The target is an archaeal S-adenosylmethionine decarboxylase proenzyme, or possibly one domain of it.

Target sequence: MKVGVGIHIIADFYGVDSKLISTTERMYPIIEGAVKYGRLTKISSDYYQFRPQGASGVVLLAESHLSFHTWPEYGLVTLDIYTCGDPKTADDAFEYLTRELKPTSVTTRKIVRGDLVGEEGLNEMQVEIH

Starting minibinder, 63 residues: SEQRREDARGLSGMFQRLMRNYLAAGFSREEALAVVPRFKRSYTMFFTEQELRELIAALRRIH

Co-folded model of the target and the binder:
Amino acid sequence: MKVGVGIHIIADFYGVDSKLISTTERMYPIIEGAVKYGRLTKISSDYYQFRPQGASGVVLLAESHLSFHTWPEYGLVTLDIYTCGDPKTADDAFEYLTRELKPTSVTTRKIVRGDLVGEEGLNEMQVEIH
Amino acid sequence: SEQRREDARGLSGMFQRLMRNYLAAGFSREEALAVVPRFKRSYTMFFTEQELRELIAALRRIH
Repeated sequence: MKVGVGIHIIADFYGVDSKLISTTERMYPIIEGAVKYGRLTKISSDYYQFRPQGASGVVLLAESHLSFHTWPEYGLVTLDIYTCGDPKTADDAFEYLTRELKPTSVTTRKIVRGDLVGEEGLNEMQVEIH
Repeated sequence: SEQRREDARGLSGMFQRLMRNYLAAGFSREEALAVVPRFKRSYTMFFTEQELRELIAALRRIH
């Protein structure tokens, strides 16, 4: 039974290699790869390079979006994926990101949006990687 | 600071380009604007409240 009209995954990736996340040039293939691996329908994407380091970006999807910001000084990537389509697409994209970013730990929250049945959908999943 | 303002301008430009692409893909203005609040939640730390209002107004004027 479908509980809501969309899935929002909010994730913080800790212990990520600072050089990997310092530039849009390095983040671009990782983010675009996640969209492809998750079979998400991309409309467009755009990225912003911070000085002296750090990257942000948004991928506009037919179903919603994926956005991120990196904090190389802390080895941190903050990221969210919202999709109204098949929830597996967001889960697969998240799996790809975890594999490519190689964090030492990840915290996640999965929020069911437009919940028509119940309210217990918030904080359905907490994940740490050691 | 001048760096925060520069970053706010850069992000504003990014959002405006994304809005144009969304509309060019055939979505209505109402559909596109319904998605924008989701983007800005991730970036609110880079904008003053006034700058956010100006961004929203600019997005509404994009054709």

The site lies mostly on strands, where the target presents aromatic and aliphatic side chains such as Y48, V58 and L60 among polar ones such as D46, H65 and H69. Adjoining loops supply F50, R51, A62 and E63. Two binder helices lie against this surface. All structures and effects on binding here are computed, not measured, with each outcome reflecting how a structure prediction model rated the interface.

## Variant 1: position 14

Changing M to K at position 14 is expected to reduce affinity. The methionine, on helix 1, rests against target D46 and Y47. The lysine variant cannot be placed reliably, so its contacts are unknown, but a charged tip may be a poor substitute for nonpolar packing.

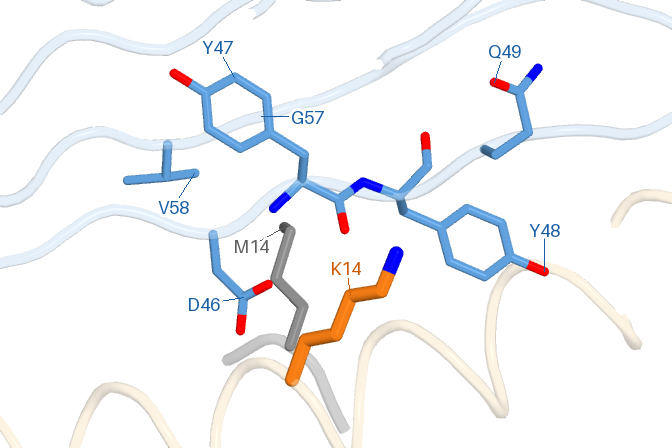
M to K at position 14, overlaid on the earlier pose near target D46 and Y47, with the old side chain gray, the new one orange and target residues blue. Dashes in these pictures mark polar contacts in a single prediction; the description keeps to bonds found in a majority of the models.

## Variant 2: position 43

With Y to F at position 43, the design is superior by the score, and the edit is kept. The tyrosine, on helix 2, touches target S56 and hydrogen-bonds to the backbone of G57 and F68. Phenylalanine instead packs against target V58 and H69, while the backbone of binder S42 gains a hydrogen bond to that histidine. Removing the hydroxyl may let the ring settle more comfortably.

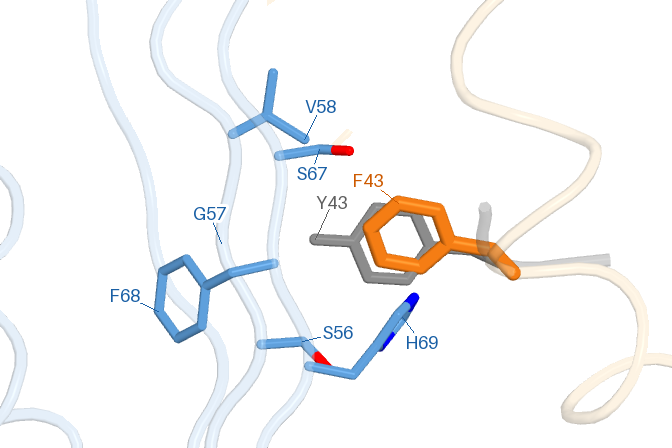
Y to F at position 43, with target S56, G57, V58, F68 and H69.

## Variant 3: position 6

The edit E to F at position 6 is far inferior by the score to the best design so far. The glutamate, on helix 1, only grazes target Y48, and the variant yields no dependable binding geometry. Contacts do not explain a loss this large.

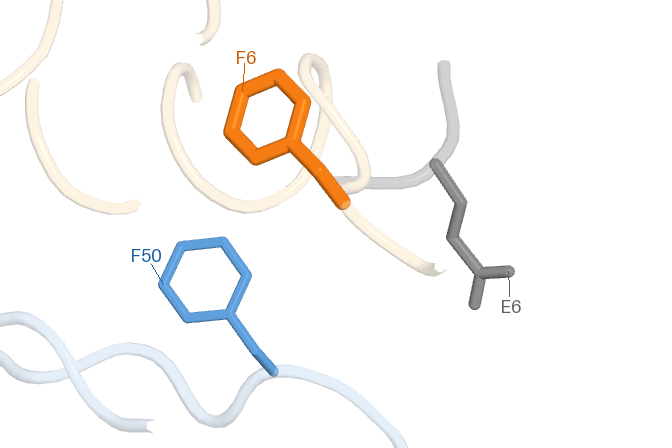
E to F at position 6, overlaid on the earlier pose beside target F50.

## Variant 4: position 37

Changing P to L at position 37 is expected to enhance affinity and is carried forward. Neither residue makes lasting contact with the target. Elsewhere, binder Y22 gains packing with target I43 and hydrogen bonds to the backbone of L61 and E63, while binder M45 leaves target W71. Proline interrupts helical hydrogen bonding, so the benefit plausibly comes from a more regular helix 2.

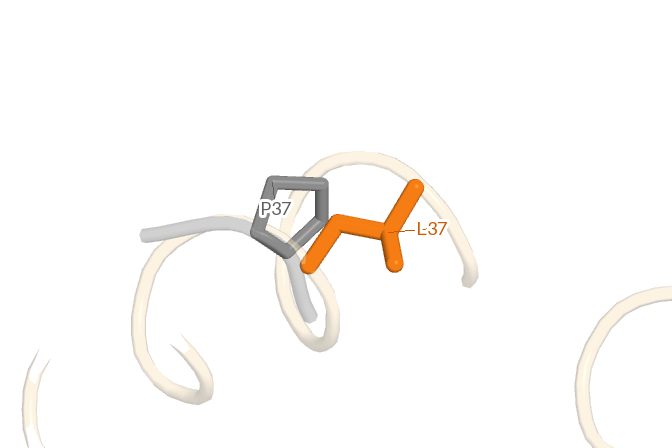
P to L at position 37, with no target residue near enough to draw.

## Variant 5: position 35

For V to R at position 35, a large reduction in affinity is expected. The valine, on helix 2, brushes target L60, E63 and S64, whereas arginine finds no consistent partner. Binder L18 loses target S45 and D46, and binder M14 trades target Y47 for V58, suggesting that the long side chain disturbs packing in this design.

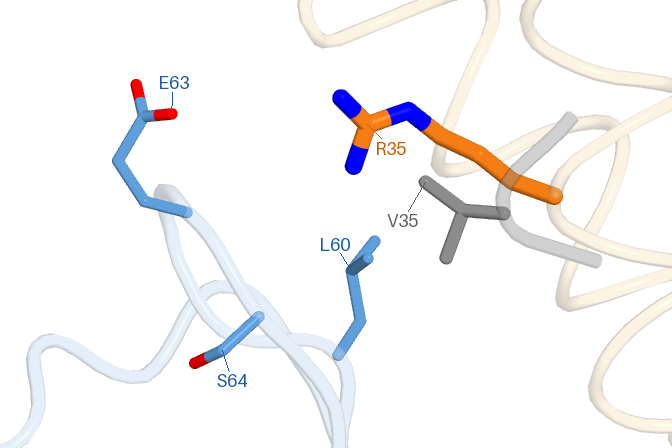
V to R at position 35, near target L60, E63 and S64.

## Variant 6: position 22

Editing Y to F at position 22 leaves the design far inferior by the score. This helix 1 tyrosine lies against target I43 and L60 and hydrogen-bonds to the backbone of L61 and E63. Phenylalanine retains only the L60 contact, so the hydroxyl probably helps anchor the ring.

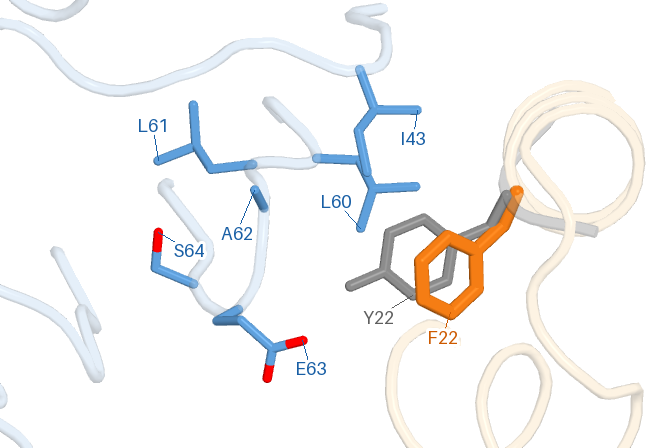
Y to F at position 22, with target I43, L60, L61 and E63.

## Variant 7: position 38

The edit R to Q at position 38 leaves the score about level and is not kept. The arginine, on helix 2, packs against target H65 and Y82 but sits near the positive charge of R113. Glutamine keeps only H65. Relief from repulsion may offset the lost packing.

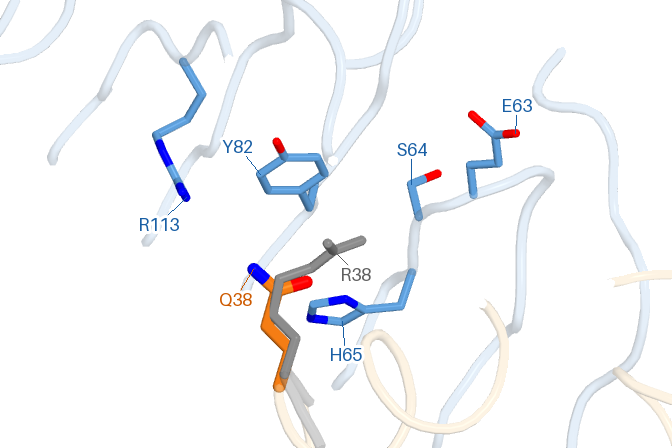
R to Q at position 38, with target H65, Y82 and R113.

## Variant 8: position 43

Changing F to Y at position 43, now with binder L37 present, is expected to reduce affinity sharply. The ring keeps target S56 but gives up V58 and H69 for a hydrogen bond to the F68 backbone. As in the starting design, that polar interaction seems worth less than the packing it replaces.

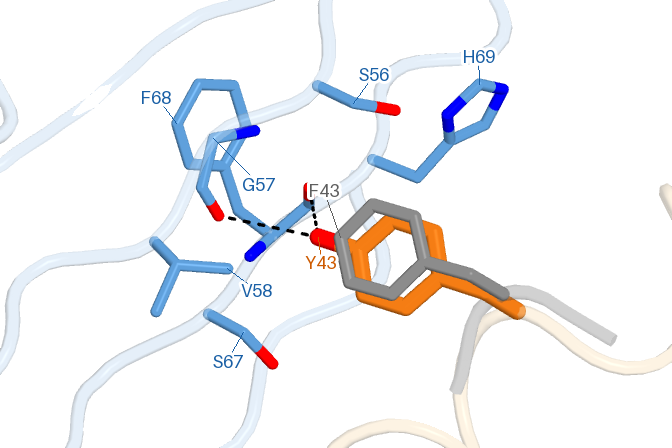
F to Y at position 43, among target S56, V58, F68 and H69.

## Variant 9: position 43

A variant with F to Q at position 43 is far inferior by the score. Where phenylalanine covers target S56, V58 and H69, glutamine merely skims S56. Binder Q3 also loses target R51, and binder R38 loses target Y82. Together with the tyrosine result, this suggests a preference for a nonpolar ring.

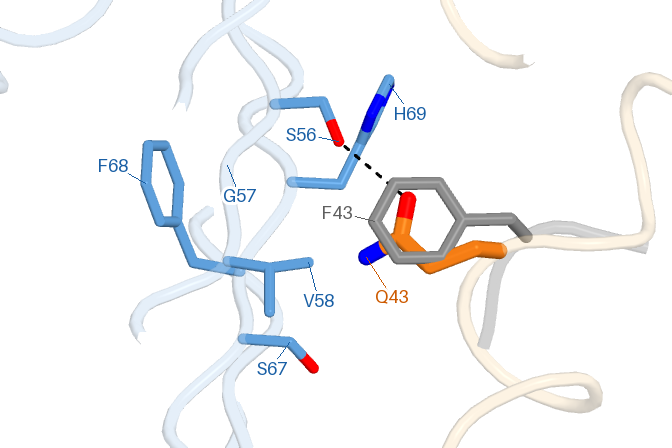
F to Q at position 43, with target S56, V58 and H69.

## Variant 10: position 10

The edit G to R at position 10 is expected to reduce affinity greatly. Glycine, on helix 1, hardly reaches target Y48. Arginine packs against it, but the binder shifts, separating binder M14 from target Y47 and binder L18 from target S45 and D46. There may be too little room here for a large side chain.

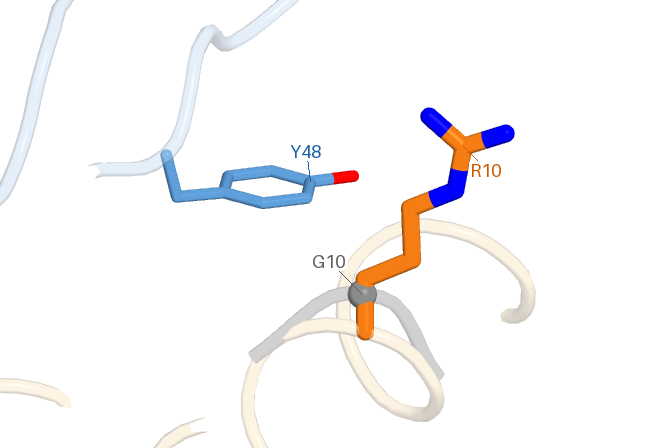
G to R at position 10, beside target Y48.

## Variant 11: position 41

With R to L at position 41, the design is inferior by the score. The arginine, on helix 2, has only glancing contact with target E128, and leucine has no stable partner. Binder Q3 also stops packing against target R51. Loss of a loose charge attraction could contribute.

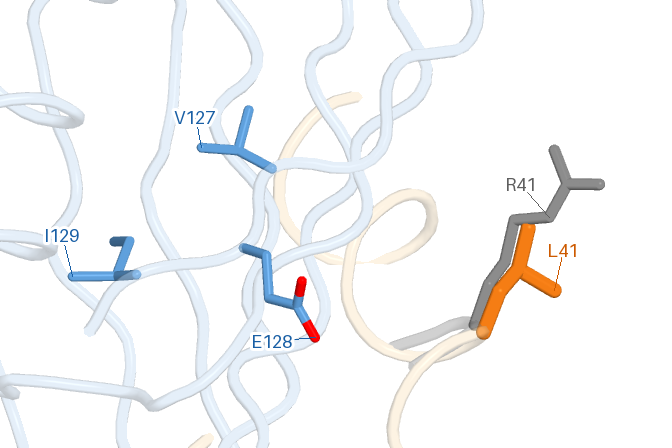
R to L at position 41, near target V127, E128 and I129.

## Variant 12: position 6

Changing E to D at position 6 leaves expected affinity essentially unchanged, so glutamate stays. In the best design so far, it forms a salt bridge with target R51, while the shorter aspartate just brushes target Y48. That bridge appears dispensable, at least when the residue remains acidic.

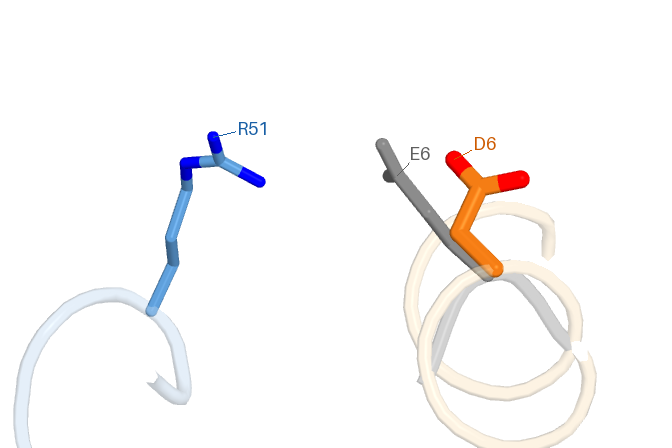
E to D at position 6, with target R51.

## Variant 13: position 41

The variant carrying R to Y at position 41 is far inferior by the score. Tyrosine replaces the faint contact with target E128 by packing against Q126, and binder Y22 loses its hydrogen bond to the target L61 backbone. Both replacements tried here remove a positive charge, which may matter more than arginine's sparse contacts suggest.

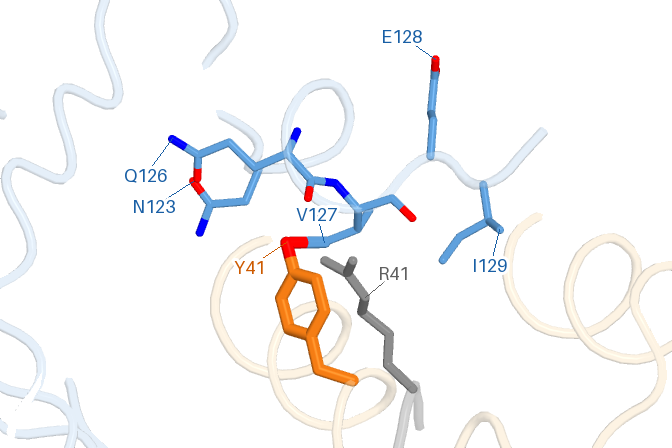
R to Y at position 41, near target Q126 and E128.

## Variant 14: position 39

Editing F to I at position 39 is expected to enhance affinity, and this becomes the best design so far. The phenylalanine, on helix 2, contacts target V58, L60 and H65. Isoleucine keeps V58 and H65, while binder L18 loses target S45 and binder S42 loses a hydrogen bond to target D80. The contacts alone do not explain the gain, though a smaller side chain may fit the strands more easily.

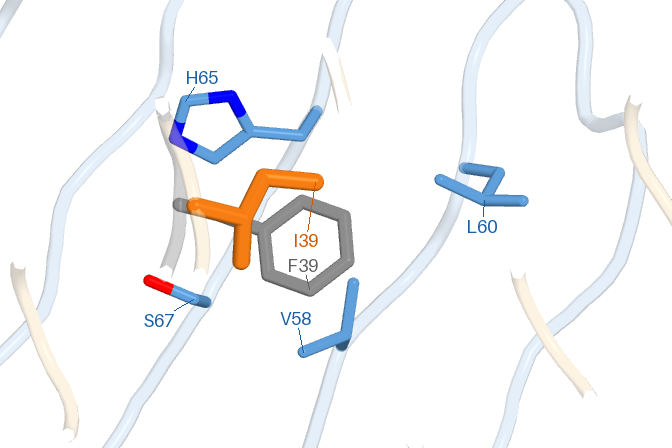
F to I at position 39, with target V58, L60 and H65.

## Variant 15: position 18

For L to V at position 18, the expected reduction in affinity is large. Leucine reaches from helix 1 to both target V58 and L60, but valine reaches only V58, and binder Y22 loses its bond to the target L61 backbone. Valine's shorter reach and lower helix propensity could both contribute.

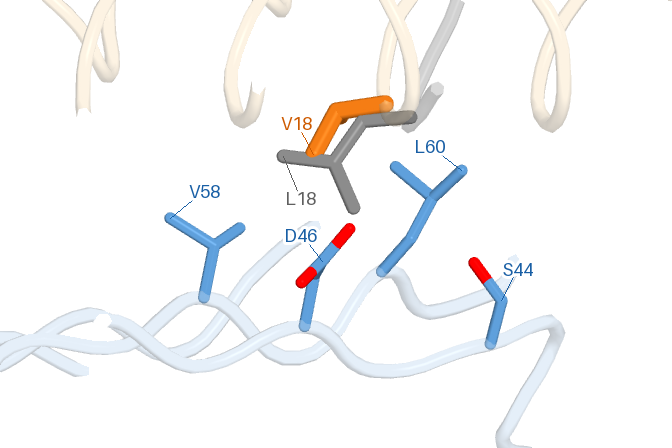
L to V at position 18, with target V58 and L60.

## Variant 16: position 11

The edit L to F at position 11 is inferior by the score. Both residues pack from helix 1 against target Y48 and F50. The ring also reaches target S56, but binder F43 loses that same contact, suggesting that the two phenylalanines compete for space.

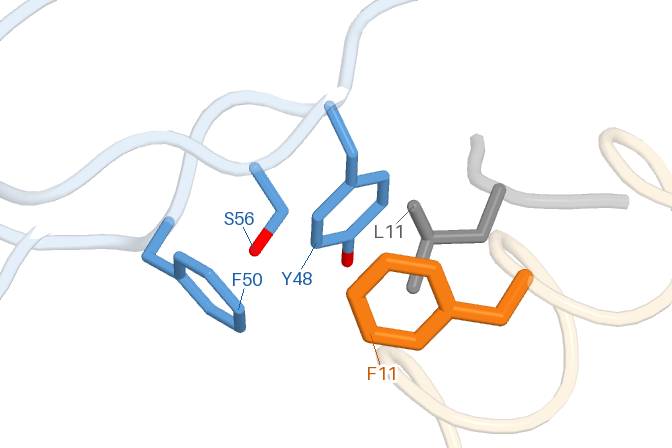
L to F at position 11, with target Y48, F50 and S56.

## Variant 17: position 35

With binder I39 now present, V to R at position 35 is superior by the score and is kept. Valine only grazes target S64, whereas arginine hydrogen-bonds to the backbone of L61 and A62. Binder S42 regains its bond to target D80, and binder F43 adds target S67. In exchange, binder Y22 loses its bond to target L61, and binder A25 leaves target I43. Only position 39 distinguishes this design from variant 5, so the smaller isoleucine may allow a fit in which arginine can reach the target backbone.

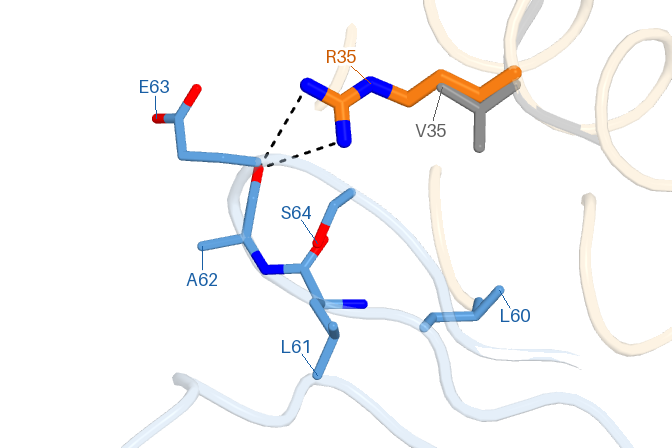
V to R at position 35, with target L61, A62 and S64.

## The best design and what the target favors

Variant 17 is the best overall and is far superior by the score to the start. It combines V to R at position 35, P to L at position 37, F to I at position 39 and Y to F at position 43.

Final sequence: SEQRREDARGLSGMFQRLMRNYLAAGFSREEALARVLRIKRSFTMFFTEQELRELIAALRRIH

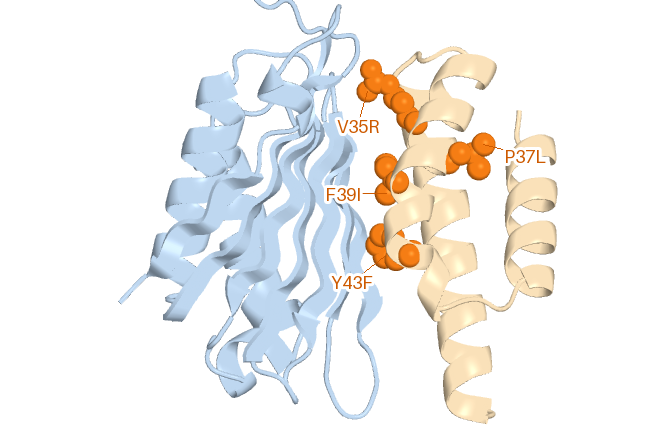
The final complex, with the target pale blue, the binder pale orange and side chains that differ from the start as orange spheres.

The predictions favor a nonpolar center with closely matched side-chain sizes: binder L11 against target Y48 and F50, and binder L18, I39 and F43 around target V58. Binder M14 and F46 extend that packing, although F46 is untested. At the edge, they favor hydrogen-bond donors near the target backbone from L61 to E63, namely binder Y22 and R35. The arginine helps alongside I39 but not F39, and the tyrosine's hydroxyl is tested only before those two edits.

Elsewhere on the binder, the predictions favor a helix-compatible leucine at 37, glycine at 10, arginine at 41 and either acidic residue at 6, while 38 tolerates glutamine. They disfavor polar groups at 43, lysine at 14, a shorter side chain at 18, added bulk at 10 or 11, aromatic rings at 6 or 41, and proline at 37.